# Mutating a minibinder against phosphinothricin N-acetyltransferase

A leucine stands out from a helix of our target, phosphinothricin N-acetyltransferase from Enterobacterales, and meets the aromatic rings of an 85-residue minibinder. Beside it, the binder's first strand pairs with a target strand through backbone hydrogen bonds.

Target sequence: MEIFEADERHIMAIQQIYAWHVLNGTGSFETVPPDAAEIGERMRKIQQAGLPWFIAVSDGEVRGFCYLTPYRPRHAYRHTLEDSIYIDPGFQKRGVGSRLLNHVIRWAEQAGFRQLIANVGDSENQGLDCRTSRRRL

Starting binder: QPPKFALVFVREGDKLRIRLYQAGPSGETLEPDPDTGLRKPAPDAELLGAWLIPADDEKALEKAWNASHDISARVIKEAAEAALQ

Computed backbone of the complex, before any changes:
Amino acid sequence: MEIFEADERHIMAIQQIYAWHVLNGTGSFETVPPDAAEIGERMRKIQQAGLPWFIAVSDGEVRGFCYLTPYRPRHAYRHTLEDSIYIDPGFQKRGVGSRLLNHVIRWAEQAGFRQLIANVGDSENQGLDCRTSRRRL
Amino acid sequence: QPPKFALVFVREGDKLRIRLYQAGPSGETLEPDPDTGLRKPAPDAELLGAWLIPADDEKALEKAWNASHDISARVIKEAAEAALQ
């Protein structure tokens, strides 16, 4: 299994994984899955800010992805990032999440960040429900 | 109201410190630490797990990641069961 930085070729696969988690998971507060154009726009915005989107690939298929965002865009928090990780439901508990996490930790350290925060209990548990919070009104 | 969690990673020399927090009544897991420019646990957050692993030990990282998910899943299940009583 290899880790790569995402580009335009991966947007469809990323969207399919994210949409599954929006509809079935607890790791997103969205109630309607964004389409591929919206995912592409979000990815480009993060990458243009100098932050990464990573994908995990095995057997020629994207098995998971993650991206980093600033935890808060203020000077006092310039050393802290938030990590969002989403795994293909067929590949949960197979080390995909930890491989992405390990890569992101190395990247953040080389980039001079001192703290990483990940949300837990989202994409790897079918019984979890975060629908009590809505992202869009 | 579902439980809210944060998993926090900090590099400390050749070690990686990992801590899992659950939000208390405030609904916040973490708050600003102006002394460090980092995030610290909110005053009412509960520490549910703590790991200190070699920074380059991917197997230990996987174990900590899976354990953090197992812990949070149990808390969610218990909260859901309590809400039905």

Every structure and binding outcome here is a computed prediction, and none comes from an assay. Each mutant is made from, and compared with, the best design so far, called the parent sequence. All mutations are in the binder.

## L61→Y

Problem: Would you keep the L61→Y mutant or drop it?

Solution: Drop it; predicted binding suffers badly. L61, on the binder's helix, nestles against target L101, N102 and I105. With tyrosine there, the binder cannot be placed reliably, which suggests that the larger, hydroxyl-bearing ring fits poorly.

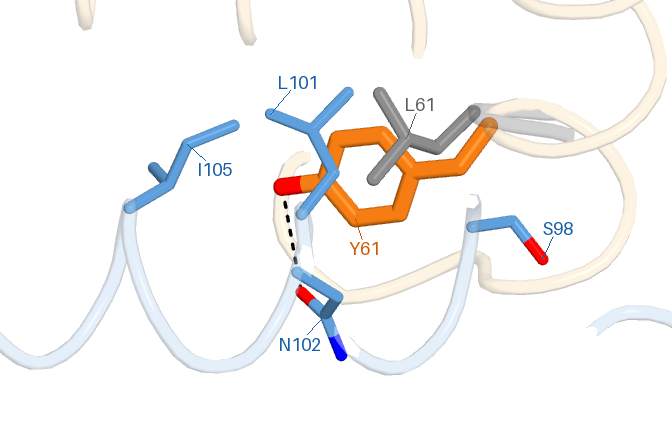
L61→Y, with the old side chain in gray, the new one in orange and target S98, L101, N102 and I105 in blue. The close-ups each come from a single predicted structure, whose polar contacts are dashed; the text goes by what most predictions agree on, which may be fewer bonds.

## L61→F

Problem: Is the L61→F mutant going to bind the target worse?

Solution: Yes, far worse, by prediction. Phenylalanine retains leucine's partners and adds target S98, but binder L7 loses target V120, and binder E58 stops resting against target N102. Hydrophobicity alone seems insufficient: the site apparently prefers leucine's shape to either ring.

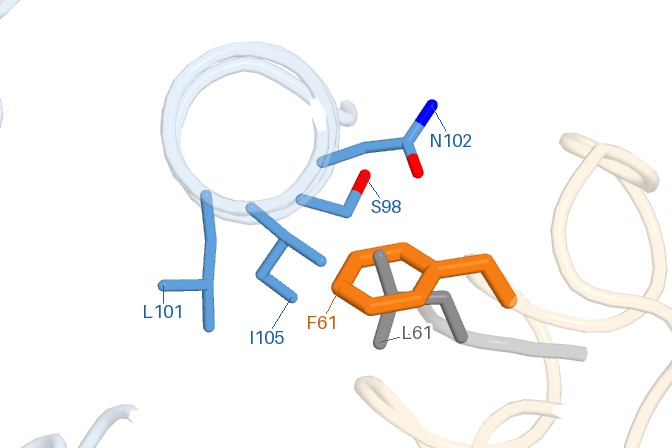
L61→F beside target S98, L101, N102 and I105.

## T36→W

Problem: Could T36→W boost the binder's affinity?

Solution: No, it is expected to reduce binding sharply. In a binder loop, T36 hydrogen-bonds through its backbone to target R114. Tryptophan has the same backbone groups, so its bulk may disturb the loop, but the modelled complex is too uncertain to confirm this.

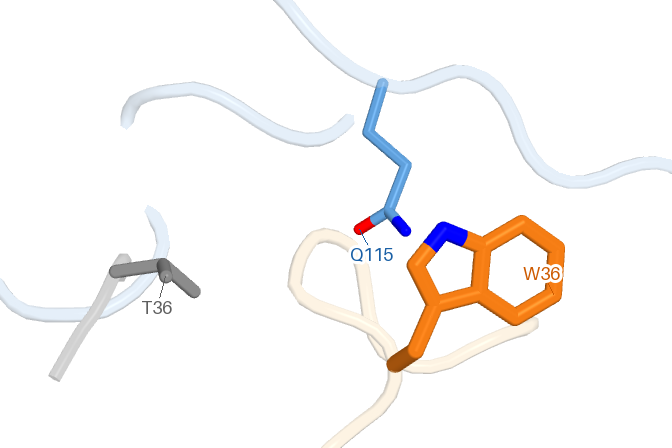
T36→W, overlaid on the parent's pose, near target Q115.

## I76→L

Problem: Would you keep I76→L or drop it?

Solution: Either way; predicted binding hardly shifts, and the parent sequence stays. On the binder's helix, isoleucine grazes target G121, while leucine grazes target T26. The two isomers trade one faint contact for another.

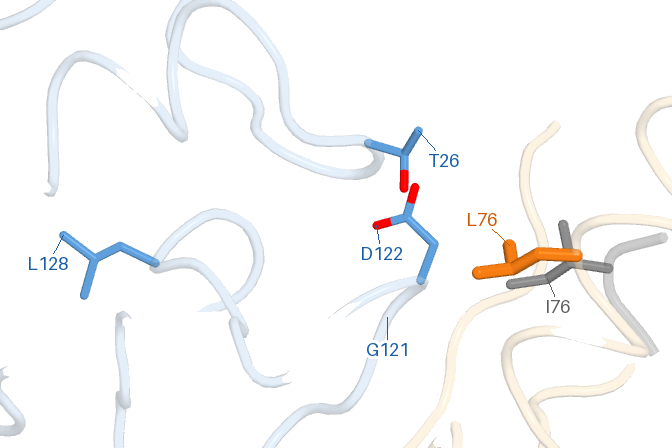
I76→L with target T26, G121, D122 and L128.

## A6→Y and N66→Y

Problem: Is the mutant with A6→Y and N66→Y going to bind worse?

Solution: Yes, modelled binding is much worse. On the binder's first strand, Y6 only skims the target, as alanine does. On its helix, Y66 finds target K93, where asparagine has no steady partner. The binder shifts, losing the bond from its T36 to target R114 and contacts with target Q115 and Y71. Neither mutation can be blamed alone.

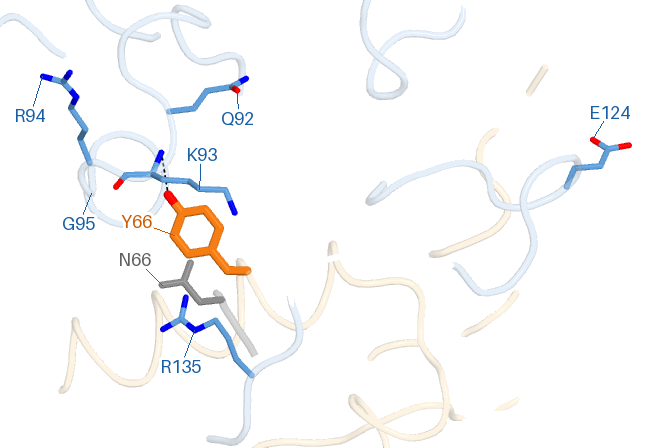
N66→Y near target Q92, K93, R94 and G95.

## H69→R and D70→W

Problem: Could H69→R with D70→W boost affinity?

Solution: No, computed binding stays about level, and neither is carried forward. On the binder's helix, position 69 exchanges a faint touch on target V120 for a salt bridge with target E124, while position 70 loses its brush with target K93. A new charge pair does not guarantee a net gain.

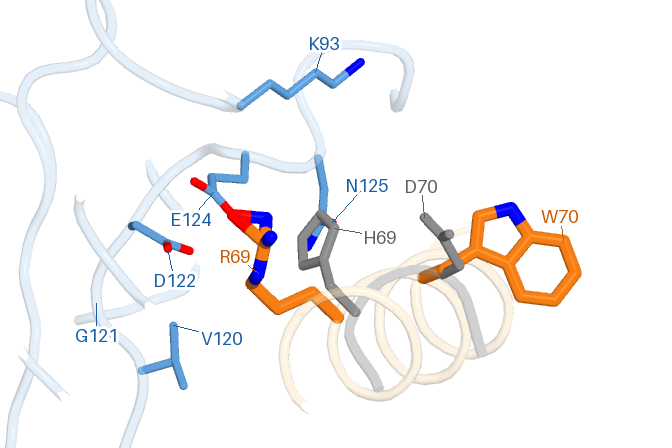
H69→R and D70→W with target K93, V120 and E124.

## L7→K

Problem: Is L7→K one to keep or to drop?

Solution: Drop it; predicted binding falls steeply. On the binder's first strand, lysine preserves leucine's backbone bond to target A118 and its contact with target V120. However, the binder moves, and its F9 loses target I105. A charge probably sits poorly along this nonpolar seam, and a new salt bridge from binder D56 to target R106 does not compensate.

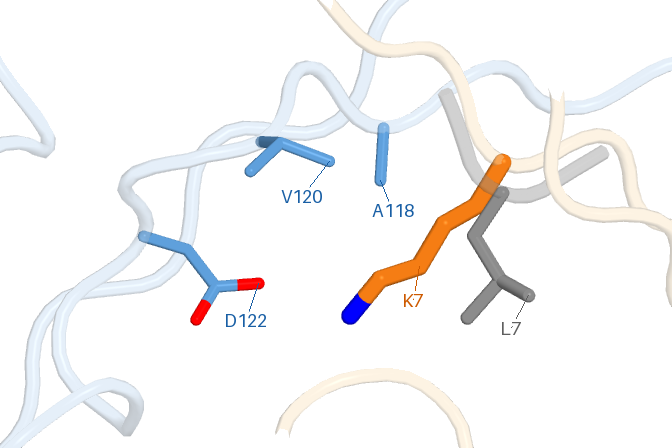
L7→K beside target A118, V120 and D122.

## L16→Y

Problem: Will the L16→Y mutant bind the target worse?

Solution: Yes, the prediction is far worse. L16, on the binder's second strand, leans on target I105. Tyrosine leaves no dependable arrangement of the complex, perhaps because its ring is too large or its tip too polar for this contact.

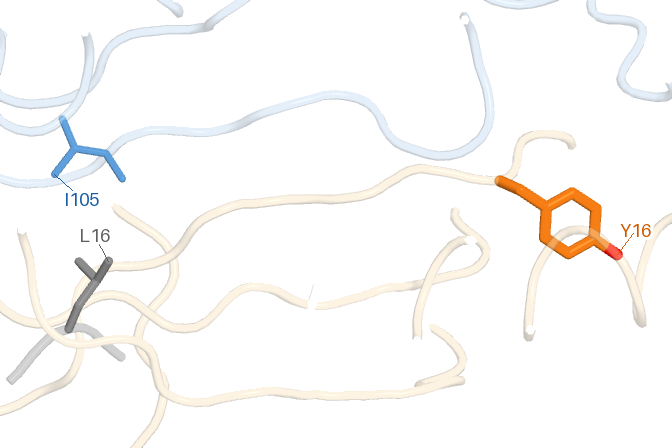
L16→Y, overlaid on the parent's pose, beside target I105.

## D70→E

Problem: Could D70→E strengthen binding?

Solution: Yes, it is predicted to, and E70 joins the parent sequence. Aspartate just reaches target K93, whereas the longer glutamate has no steady partner. The gains lie elsewhere on the binder's helix: W65 meets target E124, and H69 makes a backbone hydrogen bond to target N125. The mutated residue's own contacts do not explain the result.

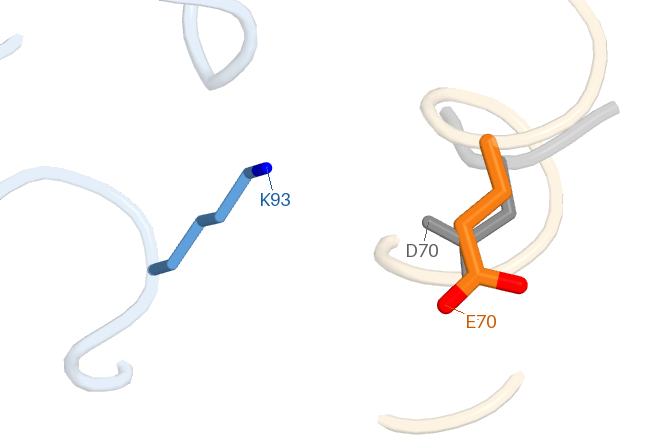
D70→E near target K93.

## S68→Q

Problem: Would you keep the S68→Q mutant or drop it?

Solution: Drop it; modelled binding suffers. Glutamine extends from the binder's helix onto target V120, which serine only brushes. Binder W65 also gains that valine but loses a hydrogen bond to target E124, and binder H69 loses target V120 and N125. The longer side chain may displace its neighbors.

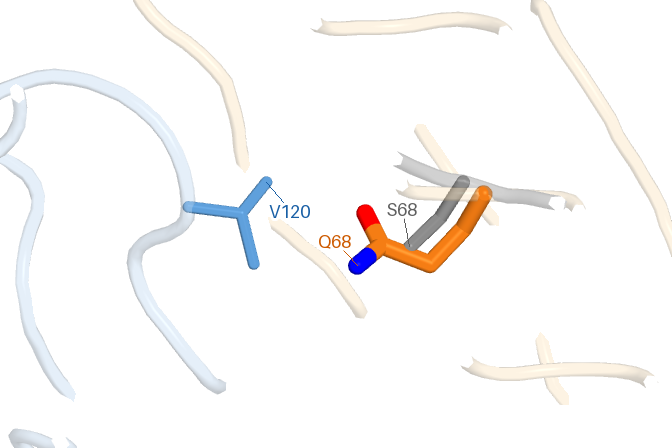
S68→Q beside target V120.

## R39→M and I76→E

Problem: Is the mutant with R39→M and I76→E going to bind worse?

Solution: No, it is predicted to bind better, and both mutations enter the parent sequence. On the binder's fourth strand, methionine keeps target Y71 and the backbone bond to target Q115, while trading target I117 for Y77. It also removes a positive charge near target R72, and its flexible, nonpolar chain plausibly suits the tyrosines.

On the binder's helix, E76 replaces isoleucine's glancing contacts by settling against target G121 and hydrogen-bonding to the backbone of target D122, despite that residue's negative charge. Elsewhere, contacts with target I117 and I105 form and those with target E124 fade. The credit cannot be divided between the mutations.

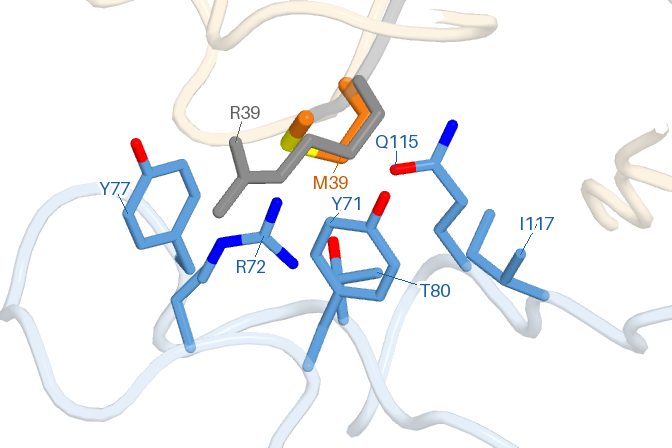
R39→M among target Y71, R72, Y77, Q115 and I117.

## K4→S

Problem: Could K4→S boost affinity for the target?

Solution: No, predicted binding stays level, so K4 remains. Neither side chain makes lasting contact with the target from this binder loop, which probably explains why losing the charge matters little.

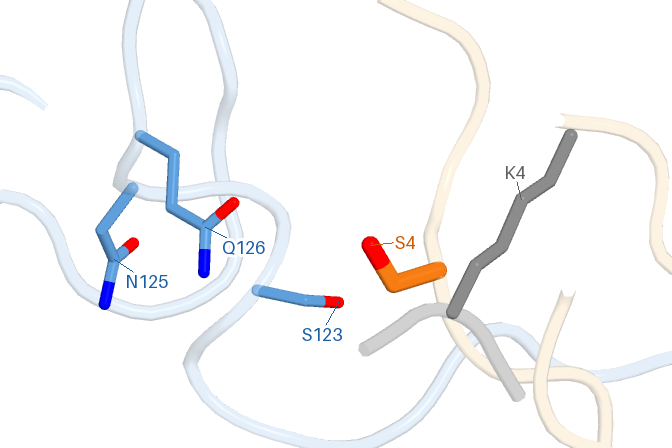
K4→S with target S123, N125 and Q126.

## P32→Y

Problem: Would you keep P32→Y or drop it?

Solution: Keep it; computed binding improves, and Y32 joins the parent sequence. Proline, on the binder's third strand, rests against target Y77. Tyrosine retains that contact, extends to target A76 and hydrogen-bonds to its backbone. A broad ring with hydrogen-bonding capacity seems to suit this target loop.

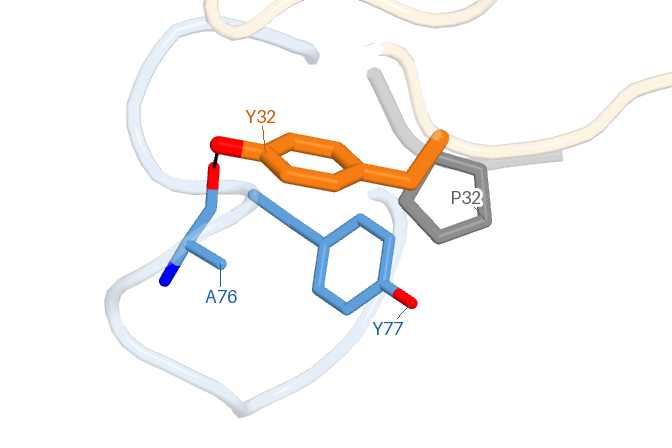
P32→Y beside target A76 and Y77.

## G37→F

Problem: Is the G37→F mutant going to bind worse?

Solution: No, about equally by prediction, and G37 stays. From the binder's fourth strand, glycine skims target A76 and H79. Phenylalanine adds only a light touch on target R114, so its ring apparently finds little to hold.

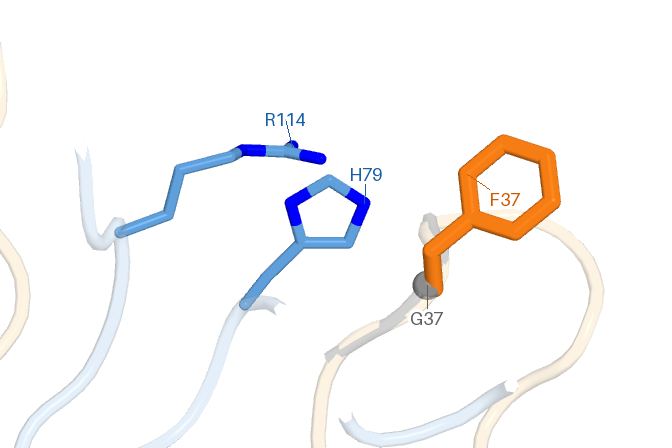
G37→F near target H79 and R114.

## W65→V

Problem: Could W65→V boost the binder's affinity?

Solution: No, a large reduction is predicted. In the current parent sequence, W65 reaches from the binder's helix across target I85, G97, S98 and L101. Valine meets target L137 instead, and the binder's first strand loses some packing against target Q115, A118 and V120. New contacts elsewhere do not make up for it; valine is probably too small to fill the space.

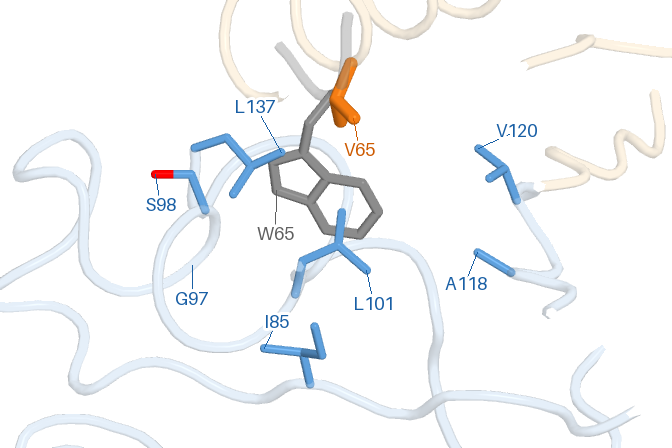
W65→V with target I85, G97, S98, L101 and L137.

## L16→N and D56→N

Problem: Would you keep or drop the mutant with L16→N and D56→N?

Solution: Drop it; predicted binding suffers greatly. Binder N16 scarcely reaches leucine's partner, target I105, and binder loop position 56 loses its faint contact with target R106. The binder also shifts. Losing the nonpolar contact is a plausible cause, consistent with L16→Y, but this pair does not isolate it.

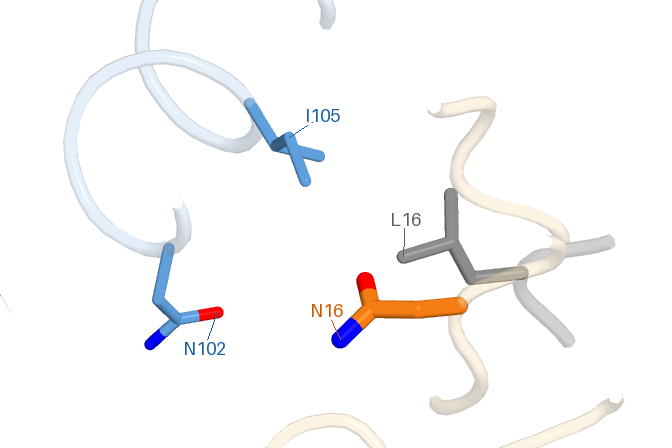
L16→N near target N102 and I105.

## E62→R

Problem: Will the E62→R mutant bind the target worse?

Solution: Yes, modelled binding is worse. On the binder's helix, arginine keeps glutamate's contact with target S98 and adds target G95, while binder D56 gains a salt bridge to target R106. These contacts do not explain the decline, although a positive charge may be unwelcome near target K93 and R94.

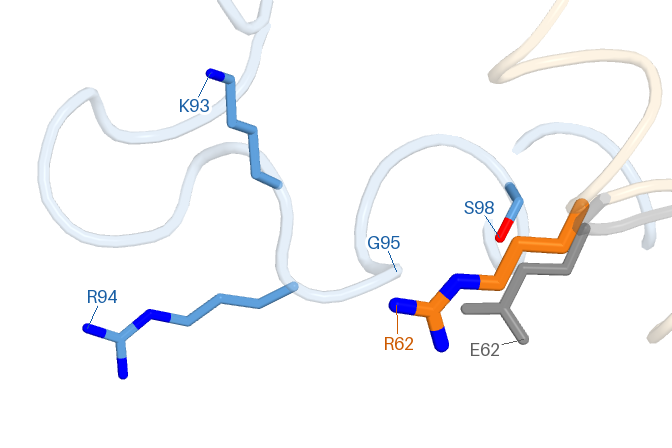
E62→R with target K93, R94, G95 and S98.

## F5→Y and L61→D

Problem: Could F5→Y with L61→D boost affinity?

Solution: No, expected binding drops markedly. On the binder's first strand, Y5 gains a backbone bond to target V120 but loses target G121. Binder D61 touches target S98 and hydrogen-bonds to target N102, giving up target L101 and I105, and the binder shifts. A charge against that hydrophobic patch is the likelier cause, though the effects are not separated.

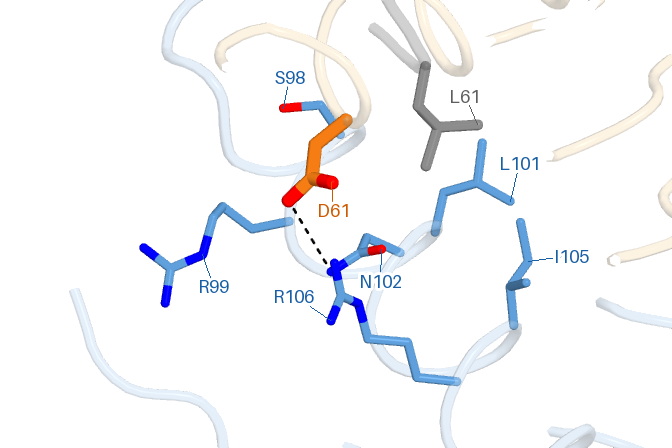
L61→D beside target S98, L101, N102 and I105.

## The resulting design

The best design carries P32→Y, R39→M, D70→E and I76→E. It is predicted to bind far better than the starting binder, with a confidently modelled interface.

Final binder: QPPKFALVFVREGDKLRIRLYQAGPSGETLEYDPDTGLMKPAPDAELLGAWLIPADDEKALEKAWNASHEISARVEKEAAEAALQ

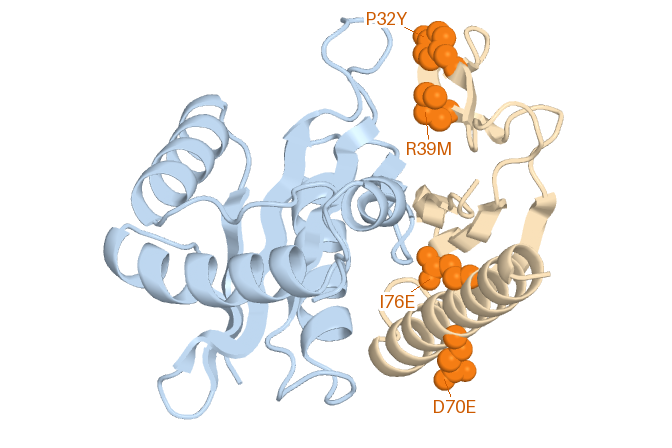
The whole final complex, with the target in pale blue, the binder in pale orange and side chains that differ from the start as orange spheres.

## What this target wants from a binder

The predictions favor a paired strand backed by well-fitted hydrophobic side chains. Binder L7 and F9 make backbone bonds to target A118 and L116, with binder F5 and L7 covering target V120. Binder F9, L16, L61 and W65 gather around target L101 and I105. Among the residues tried, leucine is favored at binder positions 7, 16 and 61, and the large tryptophan ring at 65.

Around this core, the predictions favor tyrosine at binder position 32, against target A76 and Y77, and the combination of uncharged M39 with hydrogen-bonding E76. They also favor keeping binder T36, a small S68 and an acidic E62, while E70 seems to help indirectly. Binder R11 forms a salt bridge with target E109, though no mutant tests its importance.

The changes to avoid, by prediction, are aromatic rings at binder positions 16 and 61, charges in the hydrophobic core, a small side chain at 65 and extra bulk at 36 or 68. Judge each new contact together with whatever the rest of the interface loses.